The starting design is a 67-residue minibinder that lays two helices against the helical surface of a tetratricopeptide repeat protein from Zoogloea sp. All structures and outcomes described here are computed, and none rests on a binding measurement.

Target sequence: LSLSLDNLGQVAWARGALDEAETAYRESLDLRRQLAASGPDLPGAQDDLGYSLILLGLVEALRGELGLLREAETVLGALVRRFPDNPGYRAHWEQSKAALSAANDGPPAAGTSPA

Starting binder sequence: MSIAEKVILGFAEAFFKNSKEFLERIEKRREENGDDDDDDEEEEIRKFLKDFQKLMKIIMALLRALQ

In silico complex, binder last:
């Protein structure tokens, strides 16, 4: 009875919290896009943008949408090409790439490859 | 596993690997310098911890949404 309503409330809260988080992260993303456009050679601003794209991209992956993660990989990949010795930029780029690679893992390697 | 679970796990694996590599670089720098009063290093660690806390909150919310 009341336990069933509590379970439904917890699911609704989690969905409501994700909607609020998505709204806040999208507003932050809009600001970071504006900052990146205003100062075209600010590597810190590009890194912050890429990081925001990763975070919101994980939320969008729940809906099967990978566009923000692909954008993050593009932005961060360009940073790594400009600053190949920066381990922080490389770390963020690797995180975006790992997420995308995991989404695109085809069937054959896991099921038939172990020898 | 769903696509979303694969994406989250792939991200998390890389994130923890990179976090370990970051901490190892800090330890190596301190061994070479023997210096614990570097303000630039302290700010670097503080930014790392802030980003780590934010990301852990997101991961927990995503896992709750997946049940």
């Amino acid at each position: 009875l009341s336990l069933s309503l509590d379970n439904l409330g917890q699911v609704a809260w989690a969905r409501g919290a994700l909607d609020e988080a998505e709204t806040a992260y999208r507003e932050s993303l809009d600001l970071r896009r504006q900052l990146a456009a205003s100062g075209p050679d600010l590597p810190g601003a590009q890194d912050d943008l890429g990081y925001s794209l990763i975070l919101l991209g994980l939320v969008e992956a729940l809906r099967g949408e990978l566009g923000l993660l692909r954008e993050a990989e593009t932005v961060l990949g360009a940073l790594v090409r400009r600053f190949p010795d920066n381990p922080g930029y490389r770390a963020h780029w690797e995180q975006s790439k790992a997420a995308l690679s995991a989404a695109n893992d085809g069937p054959p390697a896991a099921g038939t490859s172990p020898a | 596993m769903s696509i979303a679970e694969k994406v989250i796990l792939g991200f998390a694996e890389a994130f923890f690997k990179n976090s370990k590599e970051f901490l190892e670089r800090i330890e190596k720098r301190r061994e070479e310098n023997g210096d614990d009063d570097d303000d630039d290093e302290e700010e670097e660690i503080r930014k790392f911890l802030k980003d780590f806390q934010k990301l852990m909150k997101i991961i927990m919310a995503l896992l709750r949404a997946l049940q």

In binder helix 1, I3, A4, K6 and V7 cover a nonpolar patch formed by target A61, L62, A99, A102 and A103. Binder F11 rests on target I54, L58 and Q95, while binder A14, F15 and N18 also gather around target Q95. Helix 2 sets L55, I58, L62 and L66 against target L55, L58, V59 and L62. Substitutions always refer to the binder, and each round is compared with the baseline, the best design up to that point.

## Round 1

F11P/R25F/L66E alters both helices. Binder F11 packs against target I54, L58 and Q95, R25 against target P87, and L66 against target L62. The calculation strongly disfavors the variant and yields no reliable pose. Proline may disrupt helix 1 while removing a broad aromatic contact, and glutamate is a poor partner for leucine, but the three effects cannot be separated.

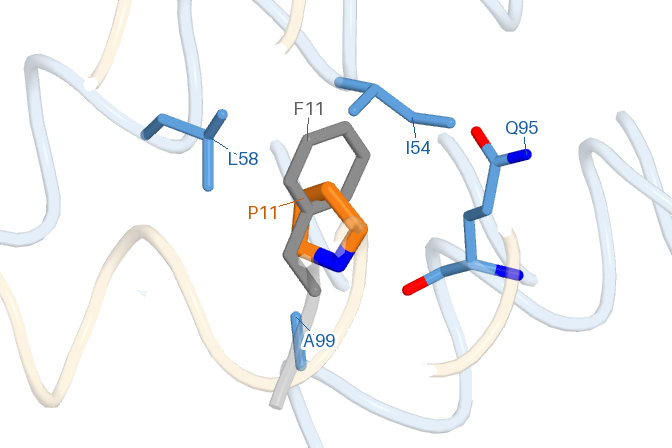
F11P overlaid on the baseline pose, with the old side chain in gray, the new one in orange, and target I54, L58, Q95 and A99 in blue. These views use one predicted model apiece and draw its polar contacts as dashes; the text goes by what most predictions agree on, which may be fewer bonds.

## Round 2

N18K replaces a helix 1 asparagine that lies against target A91 and hydrogen-bonds to target E94 and Q95. The modelled interaction gets much weaker, and the binder's placement becomes uncertain. An amide both donates and accepts hydrogen bonds, which the longer, donor-only lysine probably cannot reproduce.

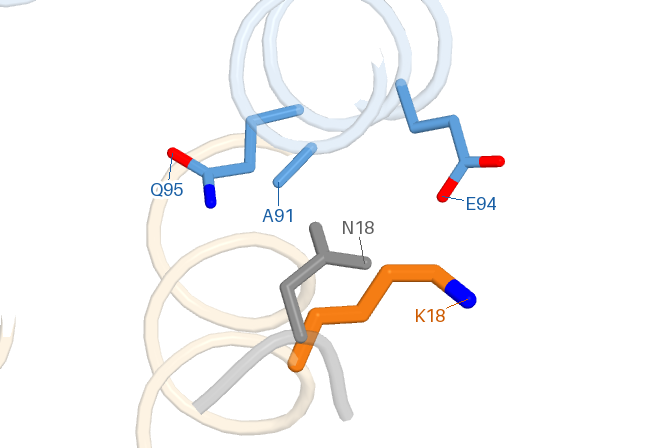
N18K overlaid on the baseline pose, near target A91, E94 and Q95.

## Round 3

In A4V/D51R/I58F, the original alanine contacts target L62, the aspartate grazes target Y51, and the isoleucine meets target L55. The combination is expected to reduce affinity sharply. No dependable complex emerges; crowding is plausible, since all three side chains grow.

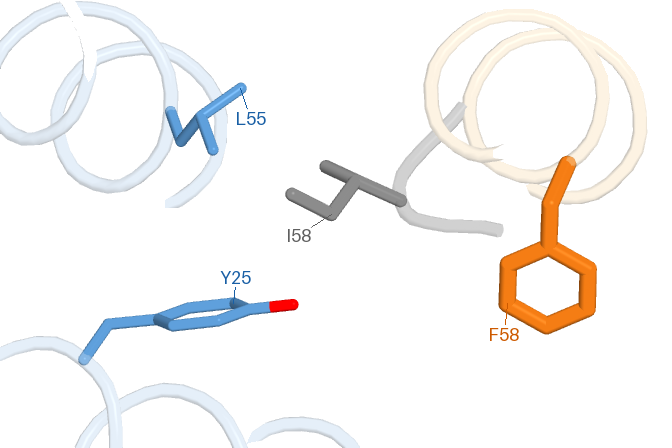
I58F overlaid on the baseline pose, near target Y25 and L55.

## Round 4

A14L changes the helix 1 alanine that sits against target Q95. It is heavily disfavored by the calculation, which finds no convincing binding mode. Leucine may fit poorly because it adds branched bulk while offering no hydrogen bonds to its polar surroundings.

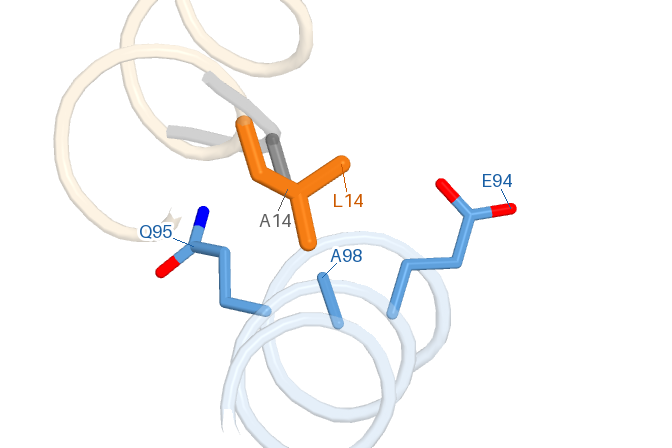
A14L overlaid on the baseline pose, near target E94, Q95 and A98.

## Round 5

Binder A4, which touches target L62 near the start of helix 1, is the site of A4L. The modelled interaction weakens greatly, leaving no well-defined pose. Although leucine suits a nonpolar partner chemically, the helix probably lies too close to the target to admit it.

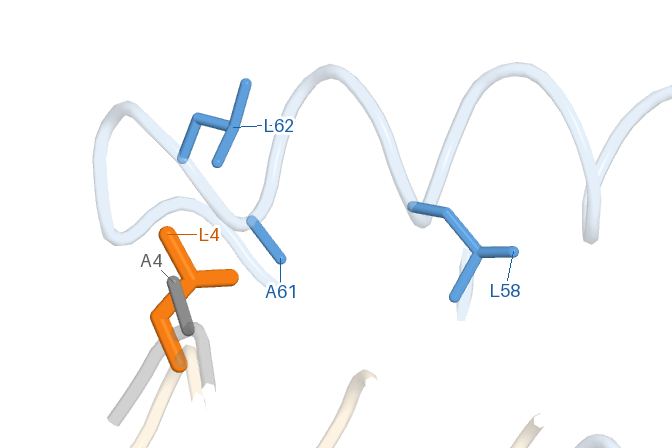
A4L overlaid on the baseline pose, near target L58, A61 and L62.

## Round 6

N18Y puts an aromatic ring in place of the amide that contacts target A91 and bonds to target E94 and Q95. A large reduction in affinity is expected, and the complex is not reliably modelled. The tyrosine hydroxyl likely sits too far from the backbone to restore those bonds.

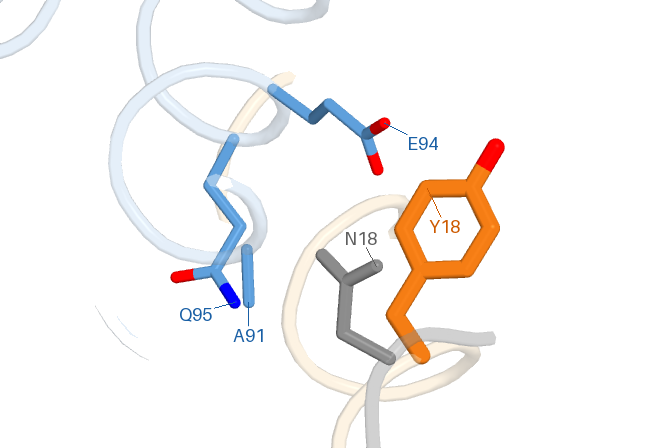
N18Y overlaid on the baseline pose, near target A91, E94 and Q95.

## Round 7

A4V/L55R/L62I changes three nonpolar contacts: binder A4 with target L62, binder L55 with target L55, and binder L62 with target L58, V59 and L62. The calculation disfavors this set by a wide margin and cannot place it with confidence. The added charge or either newly β-branched side chain could disturb the packing.

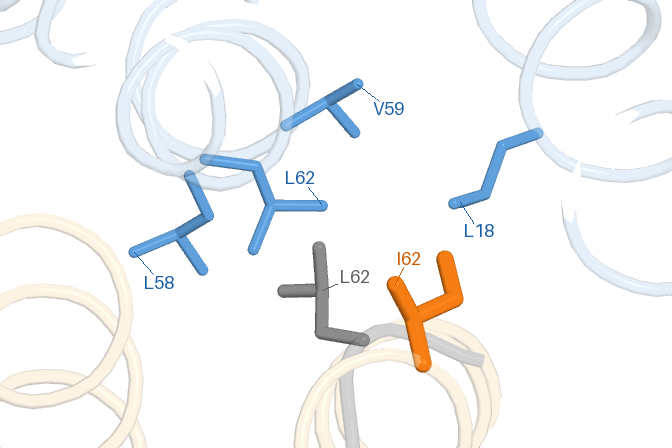
L62I overlaid on the baseline pose, near target L18, L58, V59 and L62.

## Round 8

K54S shortens a helix 2 lysine that has no persistent contact with the target. The modelled interaction gets stronger, and K54S enters the baseline. The serine makes no persistent contact either, so direct interactions do not explain the gain.

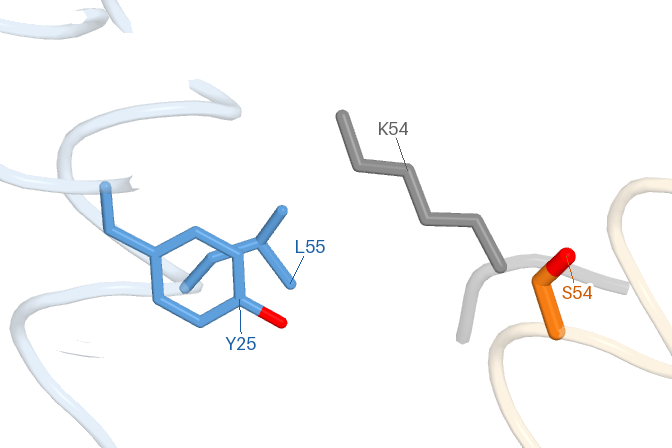
K54S, shown with target Y25 and L55.

## Round 9

K6R/N18D/A65G involves binder K6, which lies on target A102; N18, which touches target A91 and bonds to target E94 and Q95; and A65, whose backbone bonds to target R15. Affinity is expected to fall substantially.

The arginine adds hydrogen bonds to the backbone of target A102 and A103. The aspartate keeps target A91 and Q95, but faces target E94 with a like charge instead of a hydrogen bond, and the glycine only brushes target R15. Repulsion and a more flexible helix 2 may outweigh the new bonds.

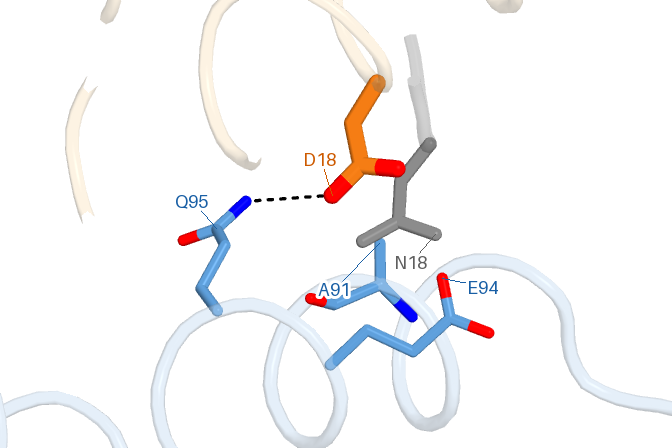
N18D, shown with target A91, E94 and Q95.

## Round 10

A4E/A14K/L66M replaces binder A4 and L66, both on target L62, and binder A14, on target Q95. The modelled interaction becomes far weaker, with no trustworthy pose. Glutamate beside a nonpolar patch is one likely cost, though no single substitution can be blamed.

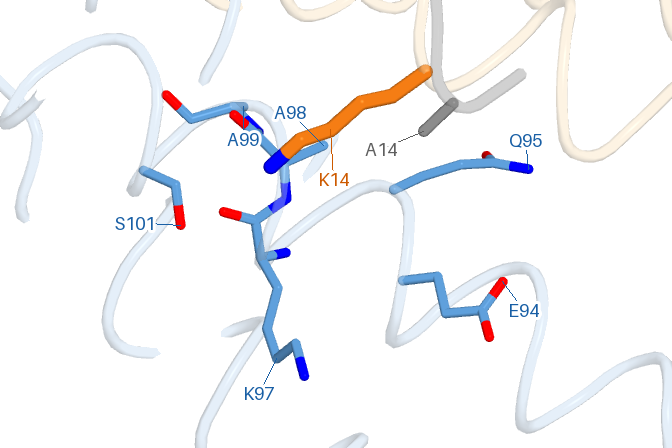
A14K overlaid on the baseline pose, near target E94, Q95, K97, A98, A99 and S101.

## Round 11

A14H/A61E/L66N affects the alanine on target Q95, a helix 2 alanine that skims target A14 and L18, and the leucine on target L62. The variant is strongly disfavored by the calculation, and its orientation is unresolved. Two polar groups now occupy positions facing nonpolar surface, which may contribute, as may the rigid histidine ring.

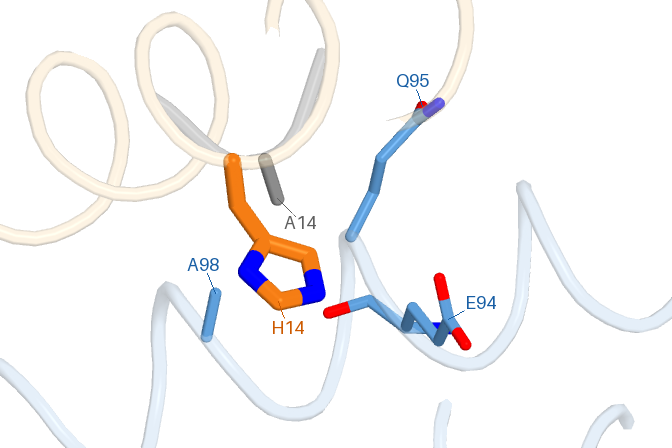
A14H overlaid on the baseline pose, near target E94, Q95 and A98.

## Round 12

In K6R/F15A/L66K, the outgoing residues pack against target A102, Q95 and L62, respectively. Together the substitutions are expected to reduce affinity considerably. The arginine touches target A102 and G106, and the alanine still reaches target Q95. The lysine finds no lasting partner, however, and binder L62 loses target V59, suggesting that the end of helix 2 loosens.

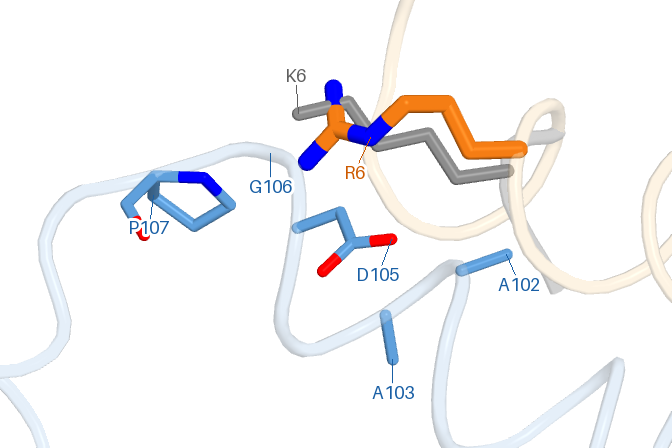
K6R, shown with target A102, A103, D105, G106 and P107.

## Round 13

L66A alone trims the binder's last leucine, which rests on target L62. The modelled interaction gets much weaker. Alanine holds no stable contact, and binder L62 comes away from target L58 and V59.

New contacts do not compensate: binder K6 bonds to the backbone of target G106, binder K47 forms a salt bridge with target D47, and binder D51 packs against target Y51. The binder appears to shift, implying that its L66 anchors the neighboring leucine packing.

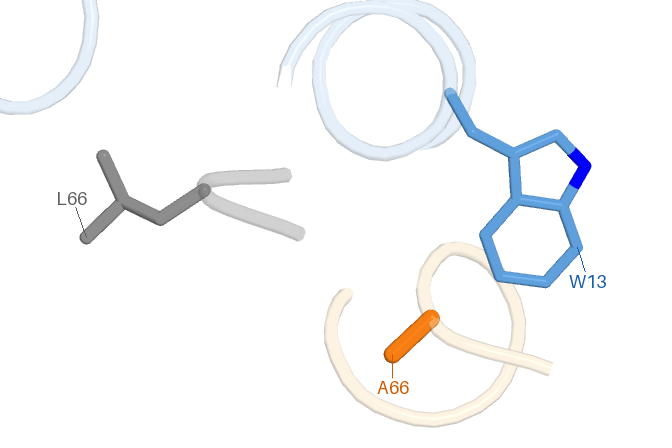
L66A with the previous binder overlaid on the new pose, shown with target W13.

## Round 14

A4V/G10P/K17P lies entirely in helix 1. Binder A4 contacts target L62, G10 lightly touches target A98, A99 and A102, and K17 forms a salt bridge with target E94. The calculation strongly disfavors the result and settles on no clear pose. Two prolines probably distort the helix, and the one at position 17 cannot form the salt bridge.

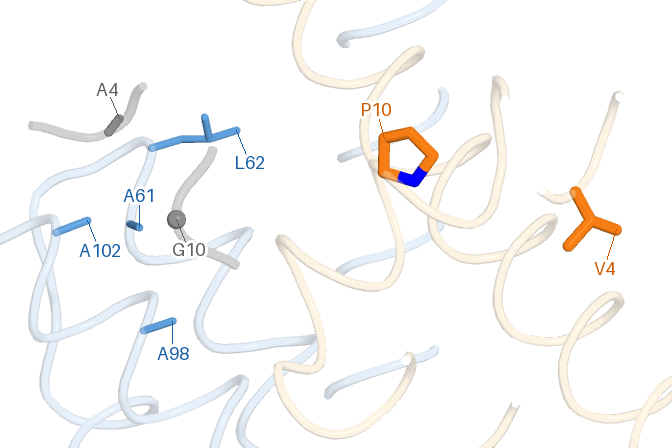
G10P and A4V overlaid on the baseline pose, near target A61, L62, A98 and A102.

## Round 15

V7F/I58V/A61F changes the valine nestled among target A61, A99 and A103, along with two light contacts: binder I58, which now just reaches target Y25, and binder A61, beside target A14 and L18. A steep drop in affinity is expected, and no credible complex is obtained. The valine's snug site may lack room for a ring, although that substitution is not isolated.

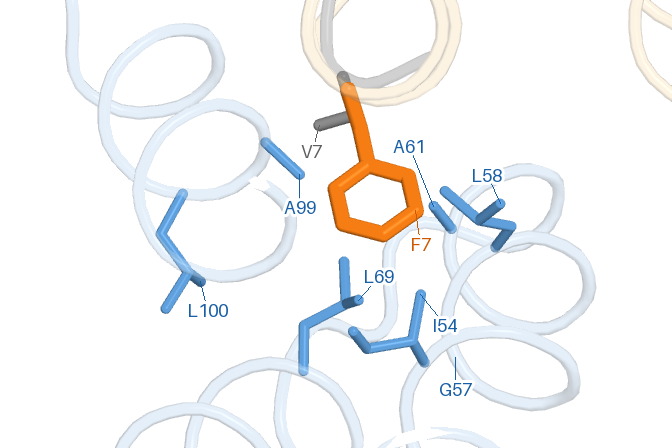
V7F overlaid on the baseline pose, near target I54, G57, L58, A61, L69, A99 and L100.

## Round 16

K6R/I58L/A61L replaces the lysine on target A102, the isoleucine grazing target Y25, and the alanine at the edge of target A14 and L18. The combination is expected to enhance affinity, and all three substitutions join K54S in the baseline.

Binder R6 keeps its packing and hydrogen-bonds to the backbone of target A102 and A103. Binder L58 settles against target Y25, and binder L61 covers target W13, A14, A17 and L18. The leucines likely fill underused nonpolar surface while arginine engages carbonyls at the end of a target helix, but the credit belongs to the set.

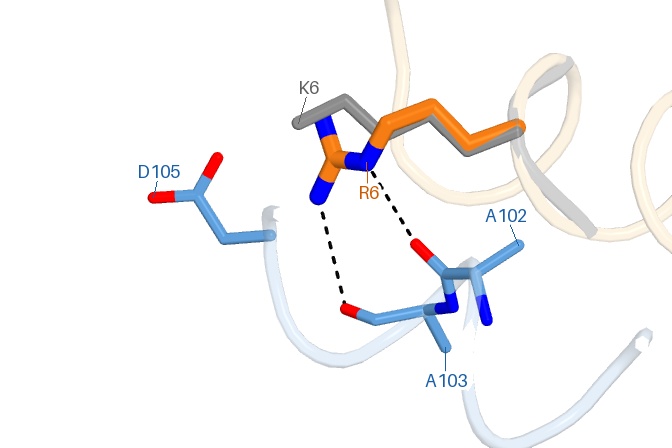
K6R, shown with target A102, A103 and D105.

## Round 17

N18K is applied to the updated baseline, where the asparagine still touches target A91 and bonds to target E94 and Q95. The modelled interaction gets weaker. Lysine packs against target A91 and E94 and forms a salt bridge with the latter, but the bond to target Q95 disappears.

Binder E21 no longer sits near the like charge of target E94, yet binder K17 loses its own salt bridge there. The new lysine thus seems to displace an existing ion pair while giving up the amide's bonds.

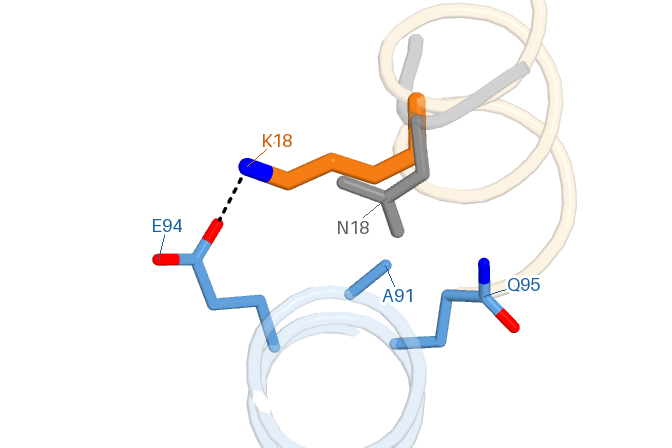
N18K, shown with target A91, E94 and Q95.

## Round 18

A14Q/K47D/K50I changes the alanine on target Q95 and two helix 2 lysines without regular target contacts. Predicted affinity is essentially unchanged, and the baseline is retained. Positions 47 and 50 remain unengaged. The glutamine hydrogen-bonds to target E94 and packs against target E94, Q95 and A98, perhaps offsetting the accompanying loss of binder K17's salt bridge. Position 14 can therefore hold a larger, flexible polar residue, at least in this context.

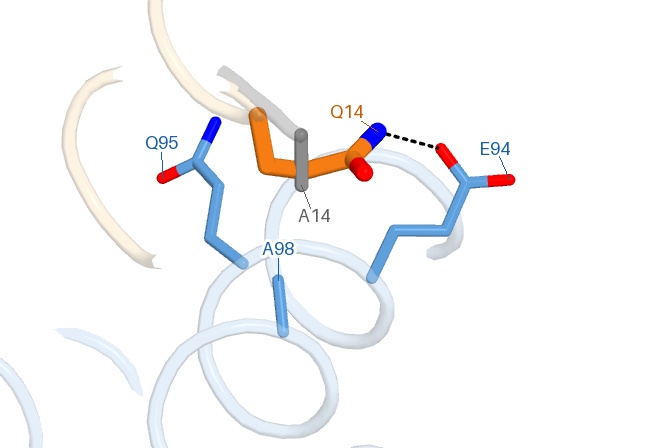
A14Q, shown with target E94, Q95 and A98.

## Round 19

A65E replaces the helix 2 alanine whose backbone bonds to target R15. The calculation shows no clear preference, so the substitution is not carried forward. Glutamate packs against target L18 and L62, while the backbone bond and binder A4's contact with target L62 are lost. These gains and losses may roughly cancel.

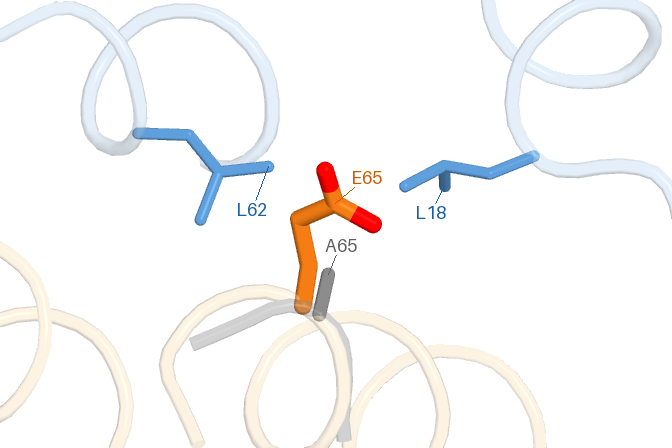
A65E with the previous binder overlaid on the new pose, shown with target L18 and L62.

## Final design and target preferences

The best design comes from round 16 and carries K6R/K54S/I58L/A61L. Its interface is confidently modelled, and its predicted interaction is far stronger than that of the starting design.

Final binder sequence: MSIAERVILGFAEAFFKNSKEFLERIEKRREENGDDDDDDEEEEIRKFLKDFQSLMKLIMLLLRALQ

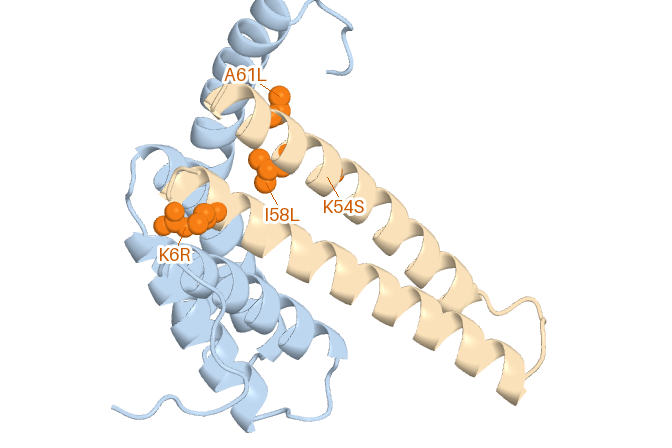
The final complex, with the target in pale blue, the binder in pale orange, and side chains that differ from the start as orange spheres.

On binder helix 1, the predictions favor close nonpolar packing, with alanine at position 4 and V7 and F11 retained, although the last two were varied only in combinations. Asparagine at position 18, bonding to target E94 and Q95, is preferred to lysine or tyrosine. The best design also pairs binder K17 with target E94 and binder R6 with the backbone of target A102 and A103.

On helix 2, the predictions favor leucines at positions 55, 58, 61, 62 and 66, facing the target's nonpolar surface, with the most direct evidence for position 66. Serine is preferred to lysine at position 54 for reasons the contacts do not reveal. The clearest changes to avoid are leucine at positions 4 or 14, loss of the amide at 18 and truncation of 66. Prolines in helix 1 and charges at the leucine-facing positions 4, 55 and 66 appear only in disfavored combinations, and extra contacts bring no predicted benefit here when they come at the cost of existing ones.